# A nanobody against a YbgC/FadM family thioesterase

How does a binder grip a surface where charges of both signs sit among hydrophobic side chains? This site on a YbgC/FadM family acyl-CoA thioesterase from Pseudomonadota poses that problem. It is largely helical, with glutamate, aspartate and lysine interspersed with phenylalanine and valine, and any polar group a binder covers must be compensated for the water it loses.

Target sequence: MANVLKKFTYQTKIYYEDTDAGGIVYYANYLKYFERARTELIYSFGYNHKELNDKFDIKIVVHKFSITYKKPIFFEDKIIVESFVRDVSNLRIEMAQNVLRDKEVLAEAMVELVTIDNMGKPKIIPEDLKVKLSSCIQLKT

Starting nanobody: QVQLQESGGGLVQAGGSLRLSCAASGSIAGARFLTWYRQAPGKQREWVATMLSDGSTVYASSVEGRFTLSRDNAKNTVYLQMNSLKPEDTAVYYCNLVLDNKAYWGQGTQVTVSS

Co-folded model of the target and the binder:
Amino acid sequence: MANVLKKFTYQTKIYYEDTDAGGIVYYANYLKYFERARTELIYSFGYNHKELNDKFDIKIVVHKFSITYKKPIFFEDKIIVESFVRDVSNLRIEMAQNVLRDKEVLAEAMVELVTIDNMGKPKIIPEDLKVKLSSCIQLKT
Amino acid sequence: QVQLQESGGGLVQAGGSLRLSCAASGSIAGARFLTWYRQAPGKQREWVATMLSDGSTVYASSVEGRFTLSRDNAKNTVYLQMNSLKPEDTAVYYCNLVLDNKAYWGQGTQVTVSS
């Protein structure tokens, strides 16, 4: 039985500054859309990055990121970034993220996040955040 | 905009009980997470208990079996029943509510447990 993952969405528009001379989103800009979507997900759990740092001594950083570009994103497109928490351990959060236009998948990504302290050393995810993230992995099927 | 106000703190002897209340200025029926945190002087904020969106409750190991989290949607209030209190439970207790992807915090209520 496969786990049913909770879907998180972030919606944005593509502006001229996002595109190259051909009117297509420059490939590096996809990372910005994915990061903003992950930040909105963190907000939905009752945290923000400043609070995590200042009160919990936690920074969430990208350890590994892979992306498959399937179709171009064009100037003035409206896109949705879908984010899913796939796994949570004491030090790692694994996520899948997709970019869509309407129902068409434009890009697919896998990201591994790690938690570190202000000195850059590994730090165990706050128990509450881990509980909240874990609650998104196993919906009743 | 939701405002939260904690109450029910105070001084209590070890082994005693307190019930904390967190009154919201608006409906809590759609809240995603209802959480209590606590912070002792000079220490980082510590998680105490969370009510998840499906109504289930999860507790930090240090309080499990002694504390009970509940809600009353009609009164827009979250409760933390604290039994068998210990001096290490001394802290300012904060209520946190996540609603519409936005976090709301109360000002905190002091709990002091004397030995």

Nothing here has been assayed: the structures and all effects on binding are model predictions. Numbering is sequential along each chain, not by an antibody scheme. Each variant is built on and compared with the reference, the best design up to that point. Mutations are always in the nanobody.

## Thr35Val + Leu52Tyr + Asn96Ala

Thr35 in CDR1 grazes the target's Asp128 and Lys132, Leu52 in CDR2 packs against Ser135, and Asn96 in CDR3 just reaches Lys132. Judged against the reference, the variant's predicted hold is far looser. It has no reliable pose. Losing polar groups near the lysine could matter, as could the bulky tyrosine.

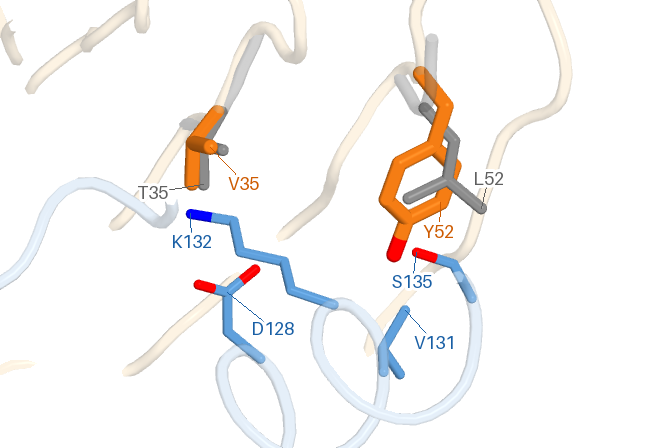
Leu52Tyr and Thr35Val overlaid on the earlier pose near Asp128, Val131, Lys132 and Ser135, with old side chains gray, new ones orange and target residues blue. In every panel, a dashed line is a polar contact in that particular model; some don't hold up in repeat predictions, and the text doesn't count them.

## Arg32Lys + Phe33Val + Asn101Thr

In CDR1, Arg32 lies against the target's Phe8 and Ser44, near the like charge of Lys6, and Phe33 rests on Phe45 and Lys132. Asn101 in CDR3 contacts Ser44. Predicted affinity falls sharply. No convincing complex emerges; I suspect the lost aromatic ring, though the mutations cannot be separated.

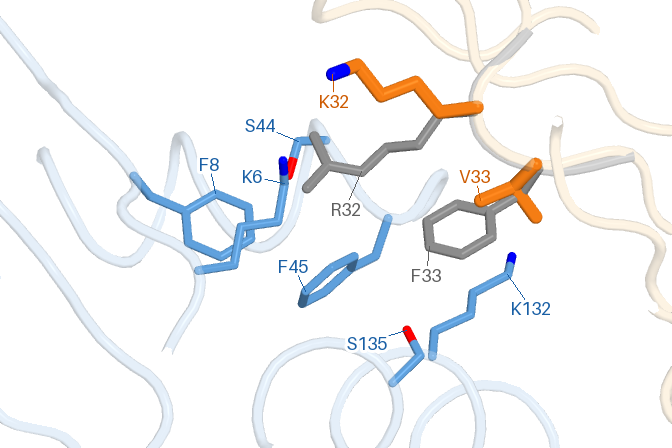
Phe33Val and Arg32Lys overlaid on the earlier pose near the target's Lys6, Phe8, Ser44, Phe45 and Lys132.

## Asp54Asn

Asp54 in CDR2 has no persistent target contact. The mutation is affinity-neutral in the model. Asparagine finds no partner either, so the charge appears unimportant, and the starting design remains the reference.

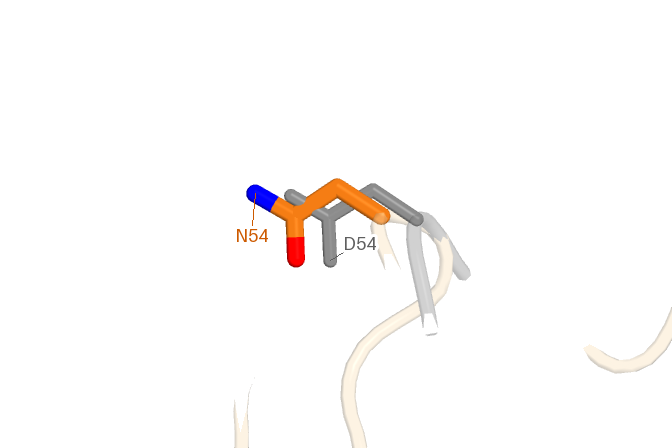
Asp54Asn, with no target residue near enough to draw.

## Arg32Asn + Ser53Met + Asp100Glu

Arg32 sits by the target's Lys6, Phe8 and Ser44, while Ser53 in CDR2 and Asp100 in CDR3 make no steady contact. The modelled hold is firmer, and this becomes the reference.

Asn32 brushes Lys6 and Ser44, Met53 packs against Lys6, and Glu100 stays free. In the framework, Tyr37 gains a hydrogen bond to the target's Lys132 and Gln44 one to the Lys55 backbone, while the nanobody's Val98 settles on Ser44. Relief of charge repulsion and added packing are both plausible, but neither is isolated.

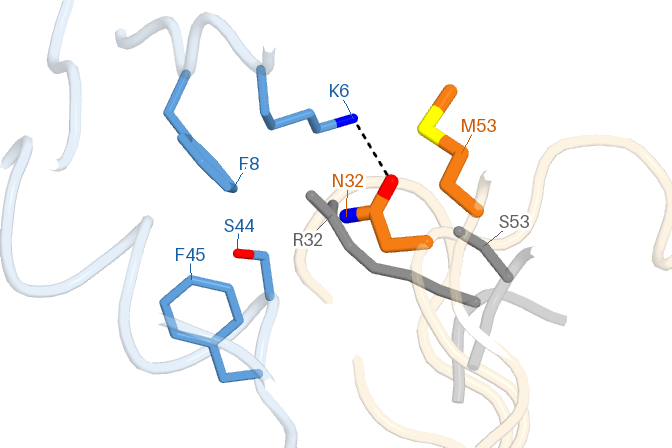
Arg32Asn and Ser53Met beside the target's Lys6, Phe8, Ser44 and Phe45.

## Leu52Glu + Met53Ser + Asn101Gly

These residues contact the target's Ser135, Lys6 and Ser44, respectively. Computed affinity drops far below the reference. The pose is unresolved, perhaps because the variant strips hydrophobic surface from CDR2 and a side chain from CDR3 at once.

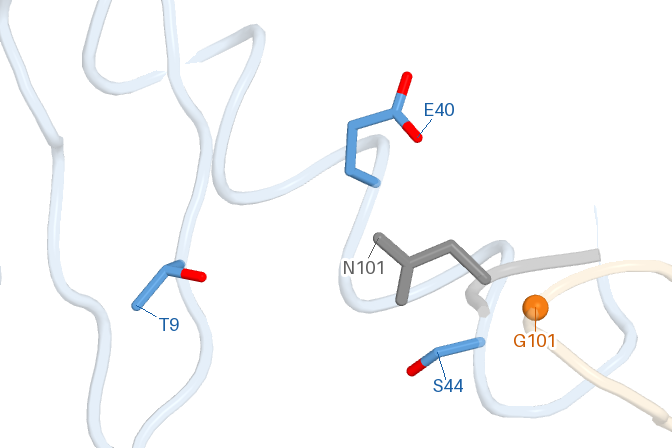
Asn101Gly near the target's Thr9, Glu40 and Ser44.

## Thr35Gln

In the current reference, Thr35 hydrogen-bonds to the target's Lys132. This is predicted to be a strongly affinity-reducing change. No dependable pose remains. Glutamine can also accept a hydrogen bond, so its extra length is the likelier problem.

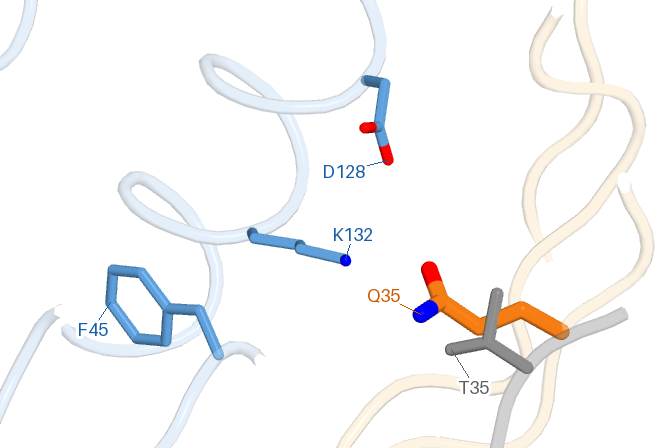
Thr35Gln among the target's Phe45, Asp128 and Lys132.

## Ser56Ile + Val58Tyr + Asn101His

In CDR2, Ser56 has no regular partner and Val58 packs against the target's Val131; Asn101 touches Ser44. The predicted grip is much looser. The model cannot place the nanobody with confidence. All three replacements are larger, so crowding is possible.

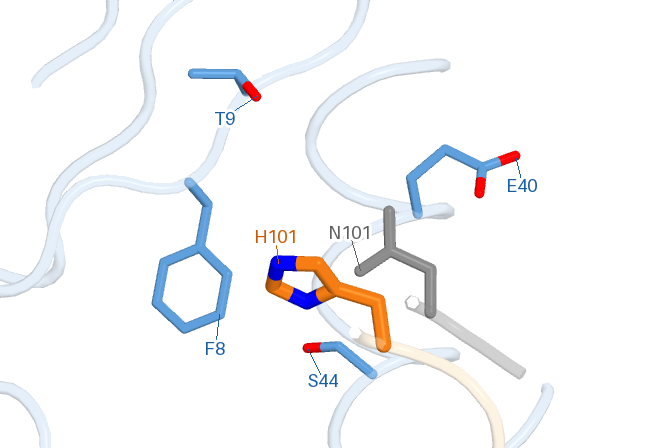
Asn101His near the target's Phe8, Thr9, Glu40 and Ser44.

## Leu52Glu + Asp54Asn + Val58Leu

Leu52 rests on the target's Ser135 and Val58 on Val131, while Asp54 is free. Expected affinity is greatly diminished. Again there is no trustworthy pose. Asp54Asn looked harmless alone, which points toward the charge at 52, the longer side chain at 58, or both.

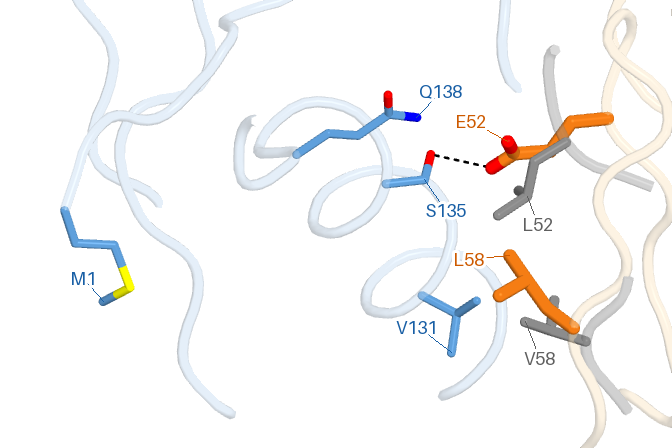
Leu52Glu and Val58Leu near the target's Met1, Val131, Ser135 and Gln138.

## Asn96Gln

Asn96 now only just reaches the target's Gly46. The mutation is affinity-enhancing in the prediction and is carried forward.

Gln96 hydrogen-bonds to the Gly46 backbone, and the nanobody's Asn101 gains hydrogen bonds to the side chain and backbone of Glu40. One extra methylene apparently brings the amide within reach, which may also steady the rest of CDR3.

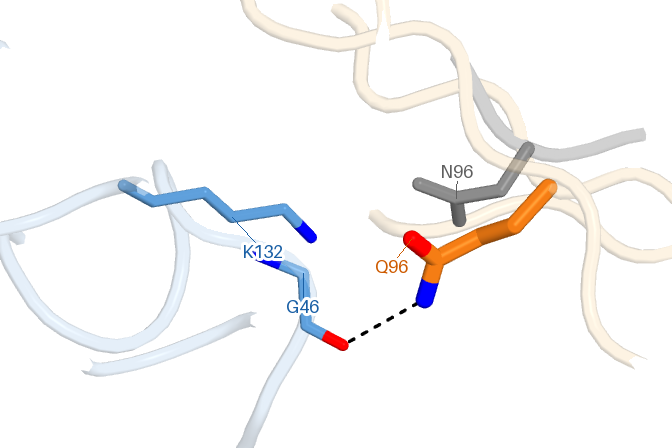
Asn96Gln with the target's Gly46 and Lys132.

## Asn32Leu

In this reference, Asn32 hydrogen-bonds to the backbone of the target's Ser44. The variant's computed hold is looser.

Leucine packs against Lys6, Phe8 and Cys136, but cannot make that bond. The nanobody's Met53 loses Lys6, Gln96 trades Gly46 for Lys132, and Asn101 releases the Glu40 backbone. The new hydrophobic contact seems not to repay the disturbed polar network.

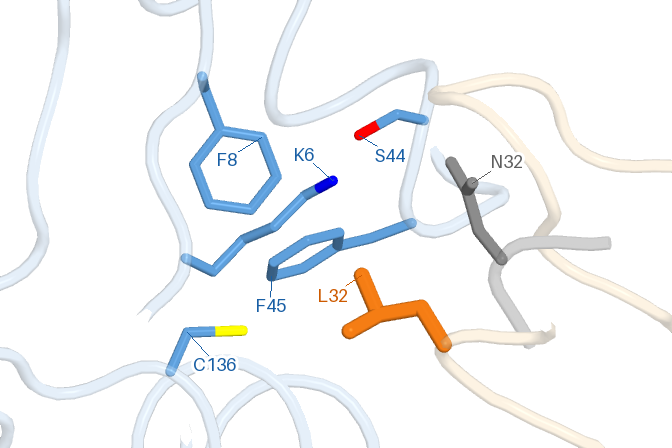
Asn32Leu among the target's Lys6, Phe8, Ser44, Phe45 and Cys136.

## Leu52Val

Leu52 lies across the target's Lys132 and Ser135. Predicted affinity declines.

Valine keeps only Ser135, and the hydrogen bonds from Thr35 to the target's Lys132 and from Asn101 to the Glu40 backbone disappear. Leucine's reach may help hold the lysine where its polar partners can engage it.

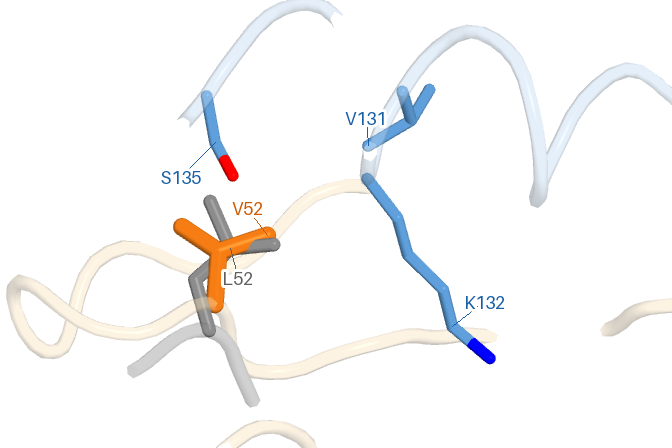
Leu52Val beside the target's Val131, Lys132 and Ser135.

## Thr50Ala

Thr50 in CDR2 packs against the target's Lys132. The model makes this an affinity-enhancing change, and it joins the reference.

Alanine hardly touches the lysine. The nanobody's Met53 gains Cys136, while Leu52 loses Ser135 and Asn101 its bond to the Glu40 backbone. Extra room may let CDR2 reseat, but the contacts alone do not explain the gain.

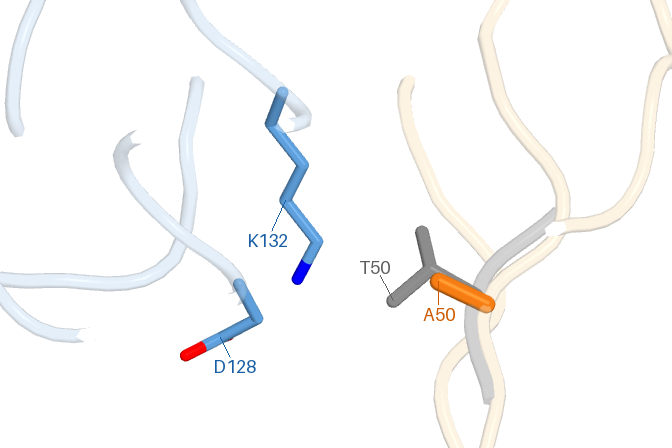
Thr50Ala near the target's Asp128 and Lys132.

## Asn32Ser + Leu52Ile + Val58Thr

Asn32 bonds to the target's Ser44 backbone, Leu52 packs on Lys132, and Val58 meets Val131. Against the reference, the predicted hold is far looser.

Ser32 merely skims Ser44, Ile52 contacts Ser135 instead of Lys132, and Thr58 stays on Val131, bringing a hydroxyl to a hydrophobic contact. The nanobody's Val98 also leaves Gly46. Several modest losses may be adding up.

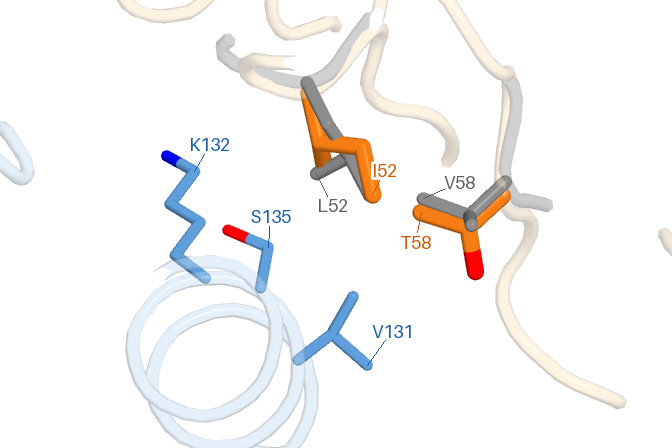
Leu52Ile and Val58Thr beside the target's Val131, Lys132 and Ser135.

## Ala29Leu + Phe33Asp + Asp54Ser

Ala29 in CDR1 has no lasting contact, Phe33 lies on the target's Phe45 and Lys132, and Asp54 now touches Val4. Modelled affinity falls steeply. No credible pose is found. A carboxylate replacing the ring against Phe45 is the obvious suspect, although it is not tested alone.

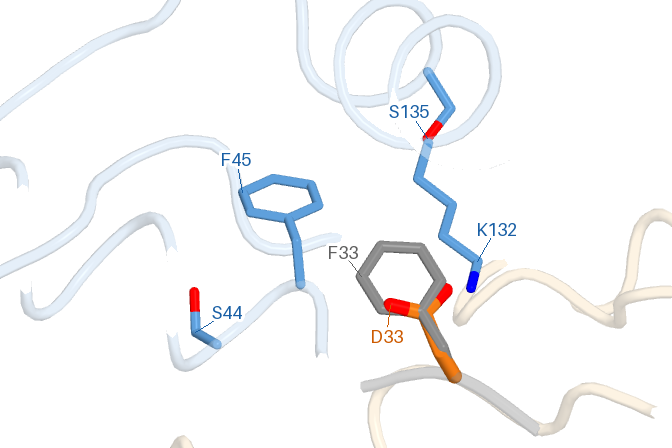
Phe33Asp overlaid on the earlier pose near the target's Ser44, Phe45, Lys132 and Ser135.

## Met53Ile + Gln96Glu + Glu100Gln

Met53 now nestles among the target's Val4, Leu5, Phe8 and Cys136. Gln96 bonds to the Gly46 backbone, and Glu100 grazes Ser44. The combination is strongly affinity-reducing in the prediction.

The binding mode is uncertain. Branched isoleucine may not fit where flexible methionine does, and glutamate lacks the hydrogen-bond donor of glutamine.

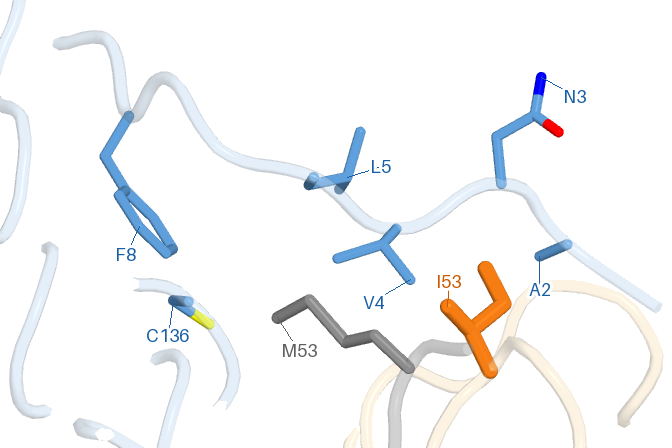
Met53Ile overlaid on the earlier pose near the target's Val4, Leu5, Phe8 and Cys136.

## Val58Asp

Val58 packs against the target's Val131. The variant's expected hold is much looser.

Aspartate still contacts Val131, and the nanobody's Asn101 even regains its bond to the Glu40 backbone. The likely cost is desolvating a carboxylate against a hydrocarbon that offers nothing in return.

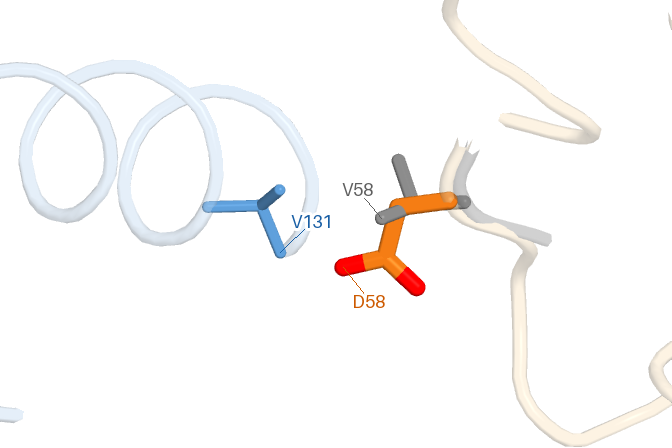
Val58Asp against the target's Val131.

## Asp54Asn on the current reference

In this background, Asp54 touches the target's Val4. Predicted affinity is essentially retained. Asparagine makes no steady contact, suggesting that the Val4 contact is worth little. The reference keeps aspartate.

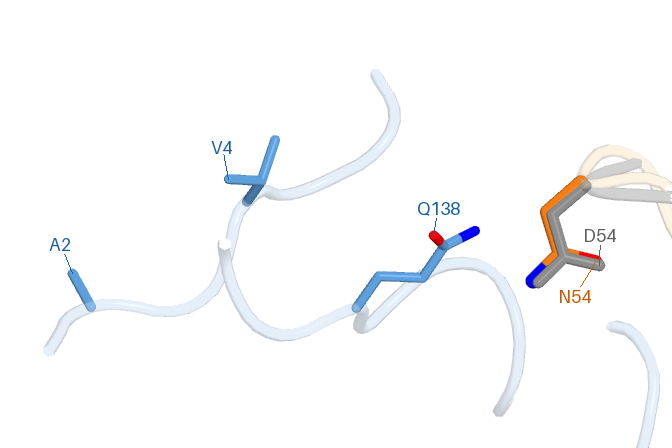
Asp54Asn near the target's Ala2, Val4 and Gln138.

## Thr35Asp

Thr35 hydrogen-bonds to the target's Lys132. In the modelled complex, this is a severely affinity-reducing change.

Asp35 forms a salt bridge with Lys132 but sits close to the target's Asp128. Tyr37 and Leu52 of the nanobody lose the lysine and Met53 loses Cys136, although Asn101 recovers the Glu40 backbone. Repulsion and the disruption around the lysine probably outweigh the salt bridge.

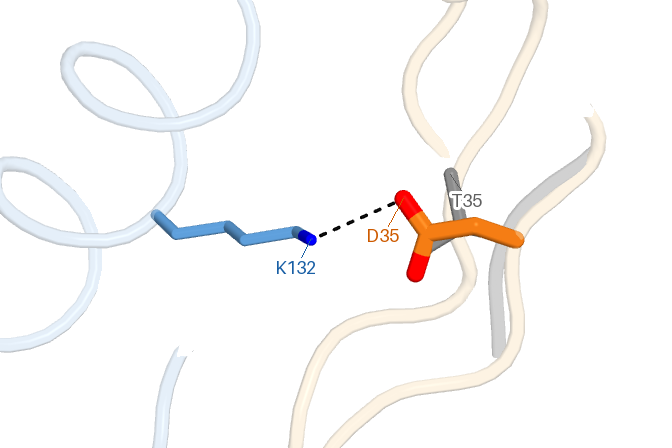
Thr35Asp with the target's Lys132.

## The best design

The best design is the Thr50Ala reference, which carries Arg32Asn + Thr50Ala + Ser53Met + Asn96Gln + Asp100Glu. It is predicted to bind far better than the start, with a confidently modelled interface.

Final nanobody: QVQLQESGGGLVQAGGSLRLSCAASGSIAGANFLTWYRQAPGKQREWVAAMLMDGSTVYASSVEGRFTLSRDNAKNTVYLQMNSLKPEDTAVYYCQLVLENKAYWGQGTQVTVSS

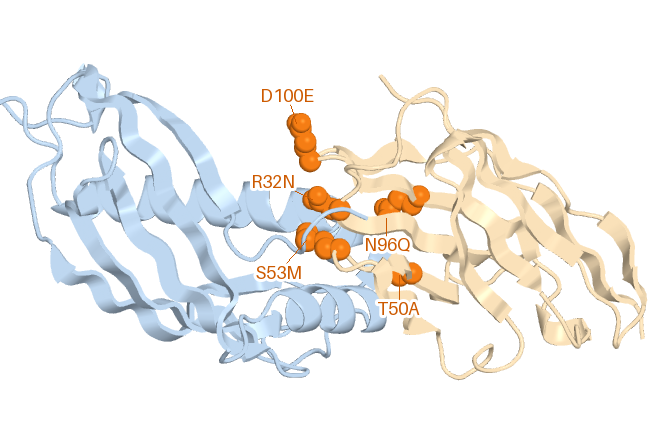
The whole final complex, with the target pale blue, the nanobody pale orange and side chains that differ from the start as orange spheres.

## What this target wants

The predictions favor surrounding the target's Lys132 with neutral partners: a short hydroxyl side chain at nanobody position 35, Tyr37 bonding to both it and Asp128, Phe33 and Leu52 packing against it, and a small alanine at 50.

They also favor hydrophobic side chains on hydrophobic patches: Phe33 on the target's Phe45, Val58 on Val131, and Met53 among Val4, Leu5, Phe8 and Cys136. The evidence for Phe33 and Met53 comes only from combined mutations. Framework Trp47 covers the target's Glu127 and Asp128, and Arg45 pairs with Glu51, though neither is varied.

Along the target's stretch from Glu40 to Gly46, the models favor amides of suitable reach: Asn32 for the Ser44 backbone, Gln96 for the Gly46 backbone and, less directly tested, Asn101 for Glu40, with the nanobody's Val98 packing alongside. Position 54 accepts aspartate or asparagine.

The predictions argue against a carboxylate at 35 or 58, a longer side chain at 35, a shorter one at 52, and trading the hydrogen bond at 32 for hydrophobic bulk. Here a new contact, even a salt bridge, can cost more than it brings when it unsettles its neighbors.